The target is O6-methylguanine-DNA methyltransferase from Coxiellaceae, possibly just one domain of it.

Target sequence: MSDAVCYQATVSTPVGKIGVRTSDDHLLGIDYLYDDSILVKPKTILAKETVEQLLCYFADPEFPFEIPIALGLTPFQETVLNALRTIPVGTTRTYAQLAEQLDTRARPIGNACRKNPIPIIIPCHRVVAATHLGGYSSATKGKLLAVKQWLLQHESASFESNLGEKLKKTK

Starting minibinder sequence: FKEEFEELLEEMKEEYKRRAKENGGSEKVRREFKRRLRRFENLLKLFKMIDDEDSYRILLKQYKDLANFFEKNFLKR

Here is the predicted structure of the unmutated complex.
């Protein structure tokens, strides 16, 4: 009855229930859901395909998504999100690395990542902070942080093991 | 179904161990086999958490594809 988001499908996943928004021709969004309503069977062929590819990804983190996407963001934000799509599975980039690549600053990169309407498929979870915060770590209880950590673990991102060995570098 | 799934997983784990010992094997072949084993373990976890028939059918197809690959490539007959 409200102007609530209308999902063309919802699906249960290891990171919770996910809502899928499509037009006839494009994937428009993926939302993490926190309600207990019954699942919505796919209403469109594209929504069904998106659900199937998401489940394929959760079975195989190297699954290559092939879904037409429409972002509806500023040109700069679309440039950032398109750069994210080039980050290989099992790797990460820092906000600073992306800022240097795109000749901008890290804060606008972070802003664009937060506006990503299609998480998982556009891998904003592969962008991380450069440094560990010292001192008391009050982990945010946000579901998004837990999701990010889960996705990186699922992808077997090797940055943790490589960090422990200190990758070869000149002194 | 669950029992068959777990038996196949154990067979795949034993075959992986066997291939890892055999002449060291090709690194590419070992990585490919390990990737398939990980997919199988992920499928087991997914089956435990889903509760809708459409998702079940999708995952079942992936299980059958993986099981067929294993049987074809490690056929005992």
């Amino acid at each position: 009855m409200s102007d609530a988001v209308c999902y063309q499908a919802t699906v249960s996943t290891p990171v919770g229930k996910i809502g899928v928004r499509t037009s006839d021709d494009h994937l428009l969004g993926i939302d993490y859901l926190y309600d207990d309503s019954i699942l919505v069977k796919p209403k469109t062929i594209l929504a069904k395909e998106t659900v199937e590819q998401l489940l394929c990804y959760f079975a195989d983190p190297e699954f290559p998504f092939e879904i037409p996407i429409a972002l509806g963001l500023t040109p700069f934000q679309e440039t950032v999100l398109n750069a994210l799509r080039t980050i290989p599975v099992g790797t990460t980039r820092t906000y600073a690395q992306l800022a240097e690549q795109l000749d901008t600053r890290a804060r606008p990169i972070g802003n664009a990542c937060r506006k990503n309407p299609i998480p998982i498929i556009i891998p904003c979870h592969r962008v991380v902070a450069a440094t560990h915060l010292g001192g008391y770590s009050s982990a945010t209880k946000g579901k998004l942080l837990a999701v990010k950590q889960w996705l990186l673990q699922h992808e077997s991102a090797s940055f943790e093991s490589n960090l422990g060995e200190k990758l070869k570098k000149t002194k | 179904f669950k029992e068959e799934f777990e038996e196949l997983l154990e067979e795949m784990k034993e075959e992986y161990k066997r291939r890892a010992k055999e002449n060291g094997g090709s690194e590419k072949v070992r990585r490919e086999f390990k990737r398939r084993l990980r997919r199988f373990e992920n499928l087991l976890k997914l089956f435990k958490m889903i509760d809708d028939e459409d998702s079940y059918r999708i995952l079942l197809k992936q299980y059958k594809d993986l099981a067929n690959f294993f049987e074809k490539n490690f056929l005992k007959r």

All structures and binding effects described here are computed predictions, not measurements.

The first variant swaps L to N at position 66, in the binder's third helix, where the leucine has no steady contact with the target. It is predicted to bind better and becomes the running best. The asparagine makes no steady contact either, and binder R38 loses its hydrogen bond to target S156, so the contacts don't explain the gain.

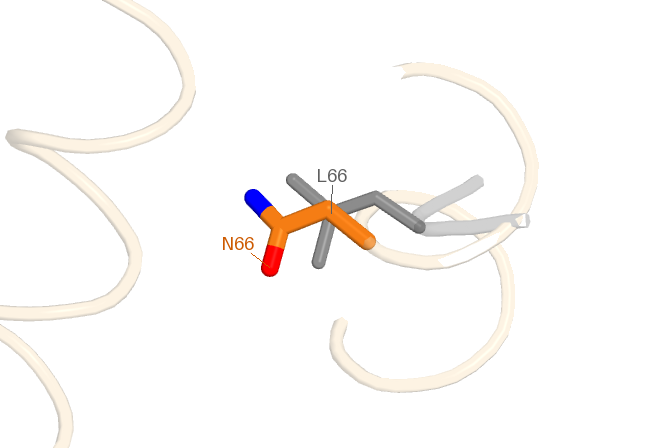
L to N at position 66, with the old side chain gray and the new one orange; target residues would be blue, but none is close enough to draw. The close-ups each come from a single predicted structure, whose polar contacts are dashed; the description keeps to bonds found in a majority of the models.

Next come E to N at position 27, R to I at 38 and R to M at 39 in the second helix, with Q to E at 62 in the third. E27 has no steady partner, R38 rests against target A157, R39 forms a salt bridge with target D60, and Q62 lies on target C56. The result is a large predicted loss, with no reliable placement of the binder. Removing two positive charges and adding a negative one near an acidic surface may contribute, but no single swap can be blamed.

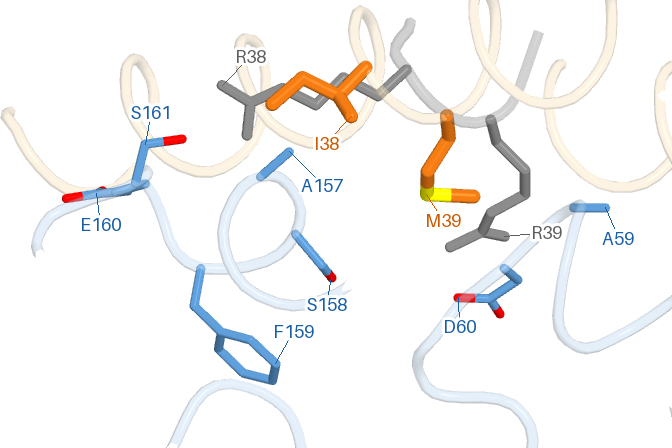
R to M at 39 and R to I at 38, laid onto the earlier pose near target A59, D60 and A157 to S161.

R to A at position 57 shortens a third-helix side chain with no lasting target contact. This is predicted to be tolerated, with binding about the same, and the running best stays. The alanine also makes no contact, as expected for a position outside the interface.

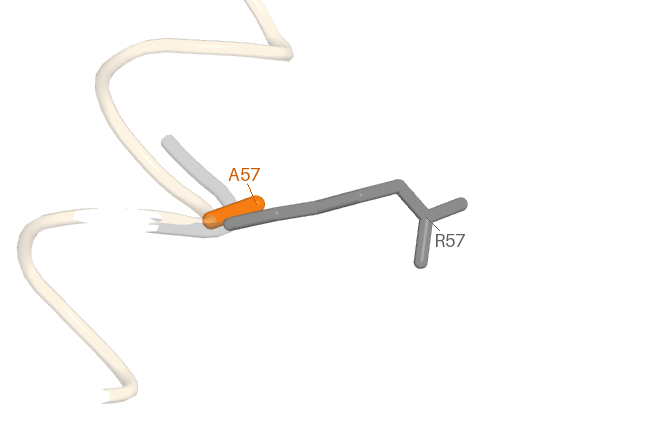
R to A at position 57, with no target residue close enough to draw.

Another variant swaps R to Y at positions 31, 35 and 39, and S to F at 55. Binder R31 grazes target E160, R35 and R39 form salt bridges with target E62 and D60 respectively, and S55 just brushes target V11 and L55. It is predicted to bind far worse, and no dependable complex emerges. Tyrosine cannot replace arginine's charge pairing, and phenylalanine may crowd the space serine occupied, though these effects can't be separated.

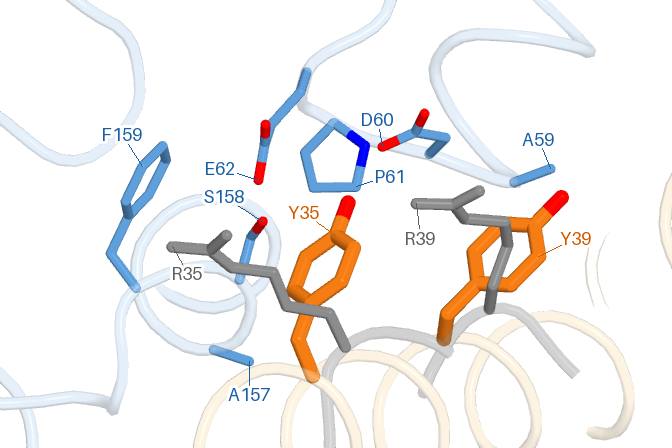
R to Y at 39 and 35, laid onto the earlier pose near target A59 to E62 and A157 to F159.

Position 46, in the middle of the second helix, goes from L to Y. The leucine nestles against target P14, F58 and A59. This swap is predicted to be severely damaging, leaving the binder's position uncertain. That hydrophobic patch probably fits leucine closely and cannot take a larger, rigid ring with a polar tip.

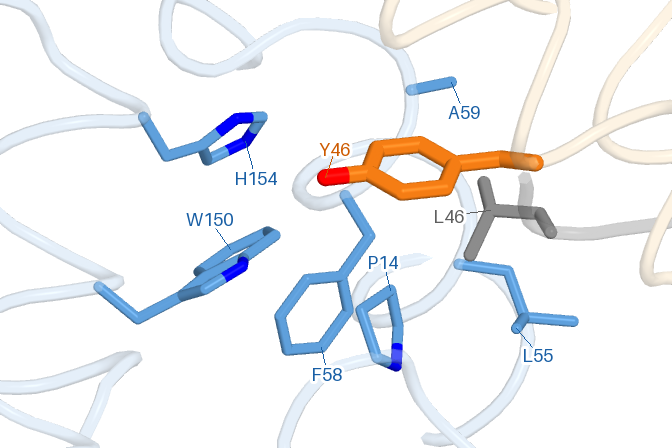
L to Y at position 46, among target P14, L55, F58, A59, W150 and H154.

The next variant combines E to K at position 27, R to T at 38, R to Q at 39 and L to K at 46. E27 has no steady contact, while R38 meets target A157, R39 pairs with D60, and L46 covers P14, F58 and A59. Predicted binding is far worse, again without a trustworthy pose. Burying a charged lysine in the hydrophobic patch is a plausible cause, but the arginine contacts change too.

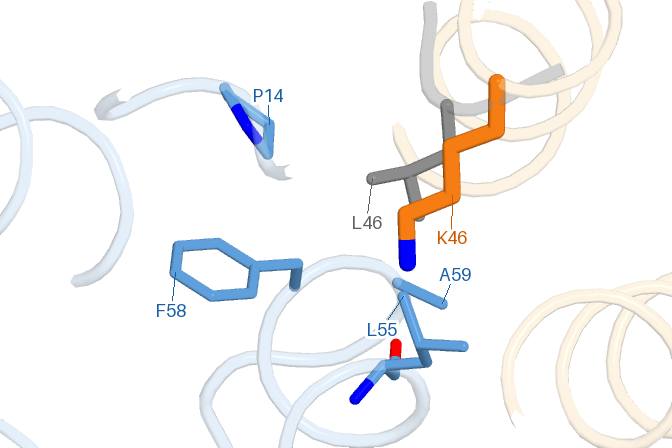
L to K at position 46, laid onto the earlier pose beside target P14, L55, F58 and A59.

One helical turn away, L to V at position 43 changes a residue that leans on target A59. The variant is predicted to bind worse. Valine hardly reaches A59, the binder shifts, and two third-helix contacts disappear: binder I58 with target L55, and binder Q62 with target C56. Leucine's length seems to help seat both helices.

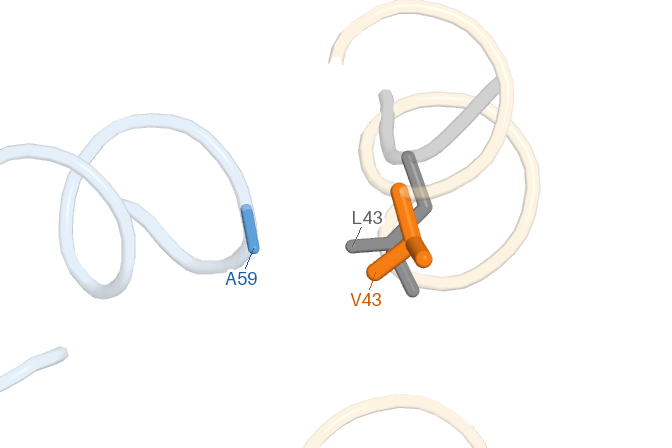
L to V at position 43, next to target A59.

L to F at position 43 puts an aromatic ring in place of the same leucine against target A59. Here the predicted loss is large, and the binder finds no well-defined placement. Together with the valine result, this suggests that shape matters as much as hydrophobicity: valine is too short and phenylalanine probably too bulky.

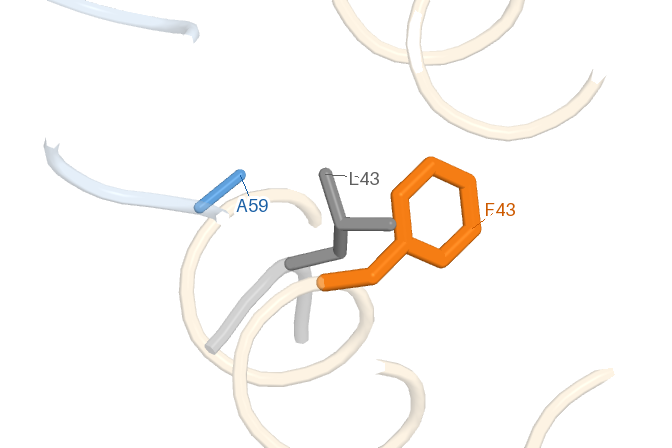
L to F at position 43, next to target A59.

Now G to E at position 24, in a loop, and E to P at 27 are joined by K to R at 61 and Q to L at 62 in the third helix. Of the old residues, only Q62 steadily touches the target, at C56. The combination is predicted to be advantageous and is carried forward as the running best. Binder E24 and P27 make no steady contact, R61 lightly touches target E52, and L62 sits on C56. Leucine plausibly suits the fairly nonpolar cysteine, arginine complements the glutamate, and proline may favor the start of the second helix. Which swap matters most is unknown.

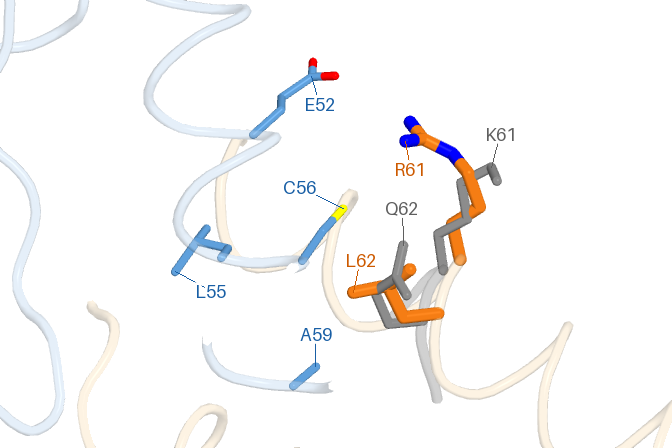
Q to L at 62 and K to R at 61, near target E52, L55, C56 and A59.

Along the second helix, the next swaps are R to G at position 31, R to N at 35, R to I at 39 and M to N at 49. R31 has no steady contact here, R35 forms salt bridges with target D60 and E62, R39 pairs with D60 and touches A59, and M49 lies over T13 and P14. This gives a predicted loss. G31 and N35 have no steady partners, I39 meets D60 without charge pairing, and N49 only skims S12. Lost salt bridges and reduced nonpolar contact could both contribute.

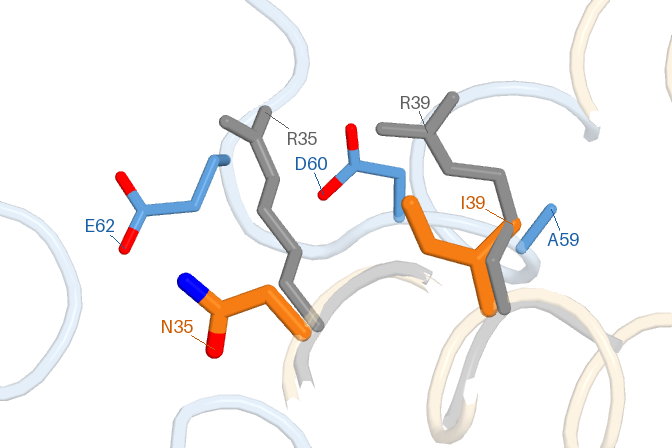
R to N at 35 and R to I at 39, near target A59, D60 and E62.

Taken alone, R to F at position 31 replaces an arginine with no steady target contact in the running best. It is predicted to bind worse. Phenylalanine gains no contact, so the contacts offer no explanation. One possibility is that the positive charge helps at a distance, near the target's acidic loop.

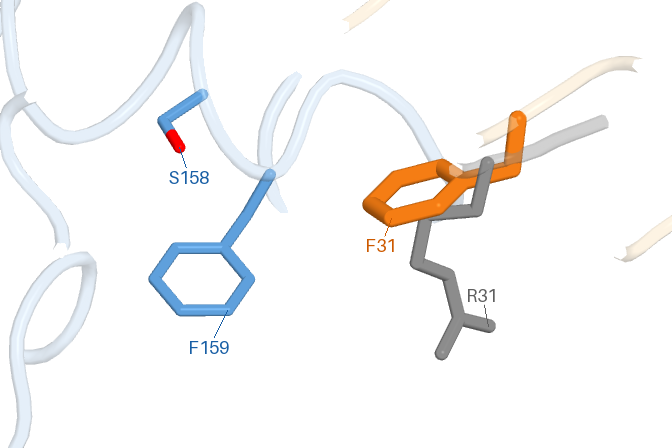
R to F at position 31, near target S158 and F159.

The following variant has R to I at position 38, N to V at 42, L to E at 43 and L to I at 62. Binder R38 touches target A157, N42 hydrogen-bonds to the backbone of A59, L43 also rests on A59, and L62 meets C56. The set is predicted to be highly damaging, and the binder adopts a different pose. I38 now lies against target C56, D60 and F63, V42 meets C56, E43 comes close to the like-charged E52, and I62 has no steady contact. Valine's side chain cannot donate a hydrogen bond and glutamate is a poor partner for alanine, so the original seating probably loses several supports at once.

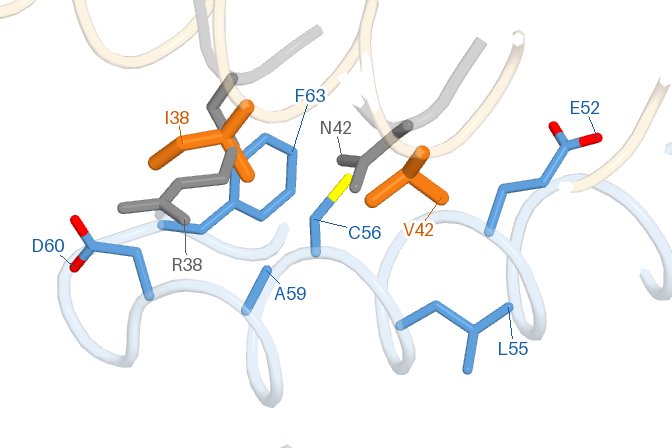
N to V at 42 and R to I at 38, with the old binder laid onto the new pose near target E52, L55, C56, A59, D60 and F63.

At the end of the second helix, M to I at position 49 changes the residue covering target T13 and P14. The swap brings a predicted gain and joins the running best. Isoleucine keeps those contacts and adds target S12, while binder D51 gains a hydrogen bond to S12. The compact, branched side chain may let this end of the binder settle closer to the target.

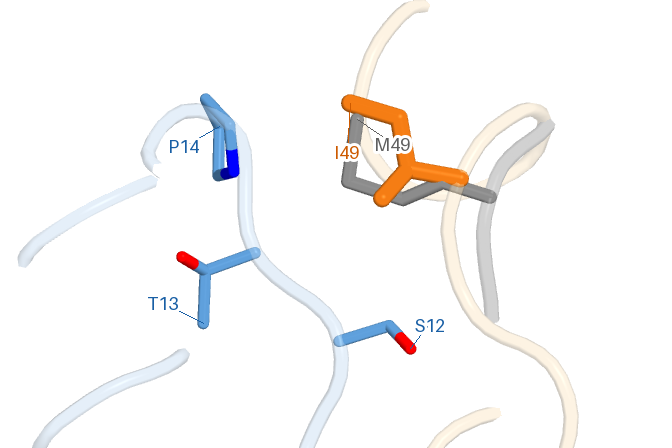
M to I at position 49, beside target S12, T13 and P14.

L to Y at position 62 enlarges the side chain sitting on target C56. Binding is predicted to be worse. Tyrosine touches both C56 and A59, so a broader contact is not necessarily a better one. Its ring or hydroxyl may suit this spot less well than leucine does.

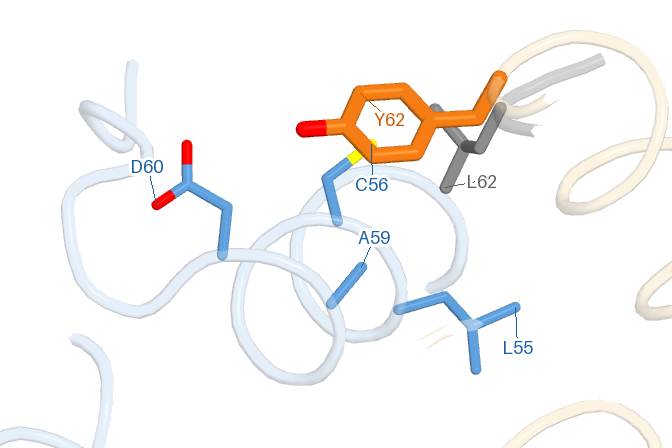
L to Y at position 62, near target L55, C56, A59 and D60.

Then come K to L at position 34, R to A at 38, R to M at 39 and L to V at 62. K34 has no steady partner, R38 lies on target A157 and hydrogen-bonds to its backbone, R39 touches A59 and pairs with D60, and L62 covers C56. This variant is predicted to bind worse. M39 still meets A59 and D60, without the salt bridge. The other contacts are faint: L34 with target S161 and N162, A38 with S161, and V62 with C56 and A59. Shorter side chains at 38 and 62 may simply lack the reach.

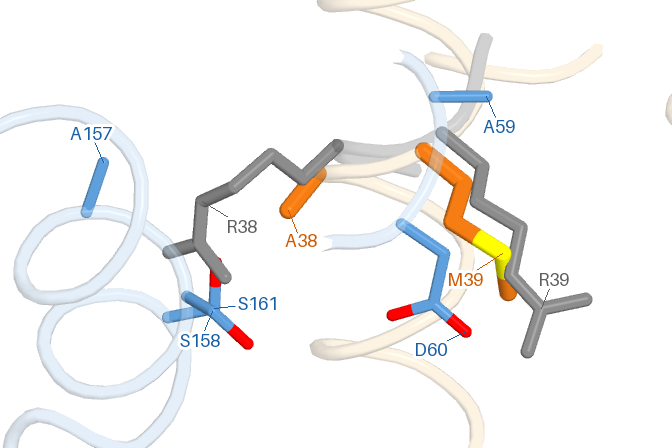
R to A at 38 and R to M at 39, near target A59, D60, A157, S158 and S161.

R to A at position 57 returns on the current running best, where the arginine still has no steady contact. Predicted binding is essentially unchanged, and the swap is not kept. Alanine again stays clear of the target.

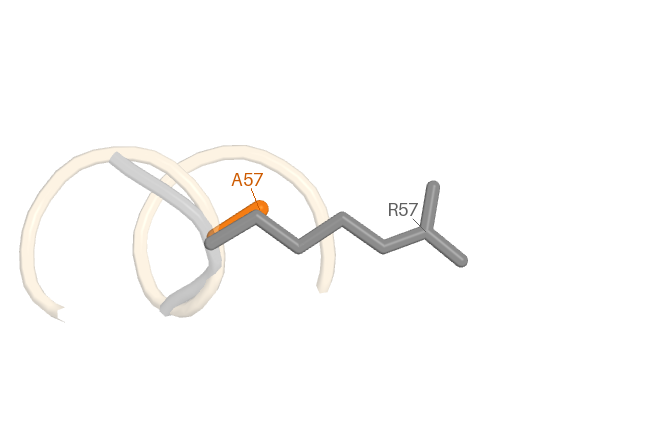
R to A at position 57 in this background, with no target residue close enough to draw.

R to M at position 39 now appears alone, replacing the arginine that touches target A59 and forms a salt bridge with D60. It is predicted to be tolerated, with no clear change, so the running best keeps R39. Methionine still lies against D60. This salt bridge therefore looks dispensable, perhaps because binder R35 also pairs with D60, and its removal is unlikely to explain the earlier combined losses by itself.

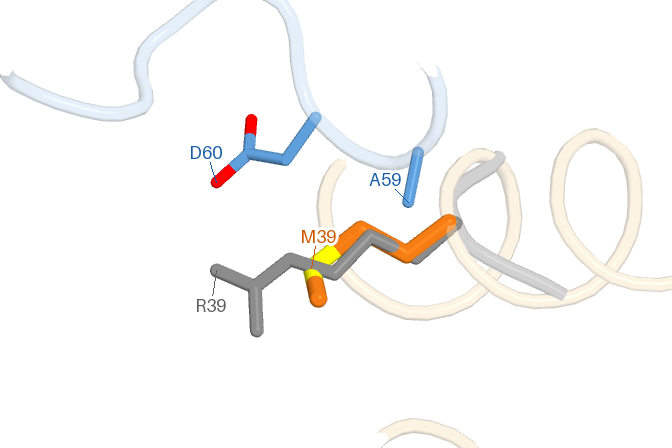
R to M at position 39, beside target A59 and D60.

The overall best design carries G to E at position 24, E to P at 27, M to I at 49, K to R at 61, Q to L at 62 and L to N at 66. It is predicted to bind far better than the start, with a confidently modelled interface.

Final sequence: FKEEFEELLEEMKEEYKRRAKENEGSPKVRREFKRRLRRFENLLKLFKIIDDEDSYRILLRLYKDNANFFEKNFLKR

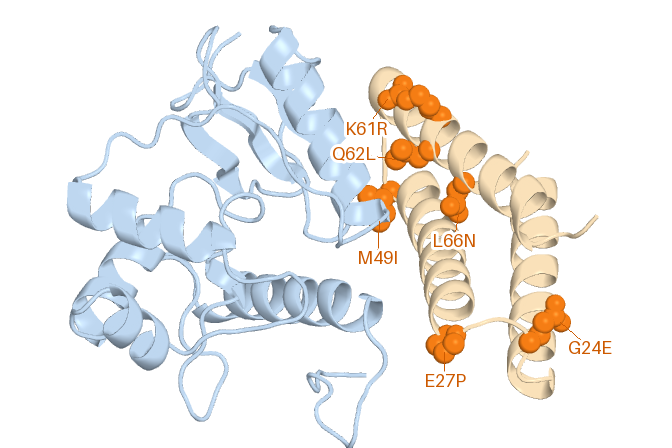
The final complex, with the target pale blue, the binder pale orange and side chains that differ from the start as orange spheres.

For this target, the predictions favor a closely fitted aliphatic center: binder L46 on target P14, F58 and A59, L43 on A59, and I49 on S12 to P14. The third helix extends it, with I58 on target E52 and L55, and L62 on C56.

Around that center, the favored design places positive charges against the target's acids: binder R31 with E62, R35 with D60 and E62, and R61 with E52. It also has hydrogen bonds from binder N42 and R38 to the backbones of target A59 and A157, and from binder D51 to target S12. Of these polar positions, only 31 is changed alone, so their individual worth is uncertain. Position 39 accepts methionine as well as arginine, and 57 accepts alanine.

The predictions disfavor aromatic rings at 31, 43, 46 and 62, and shortening L43 to valine. On the weaker evidence of combined swaps, they also argue against putting charges in the hydrophobic center or removing several interface arginines at once.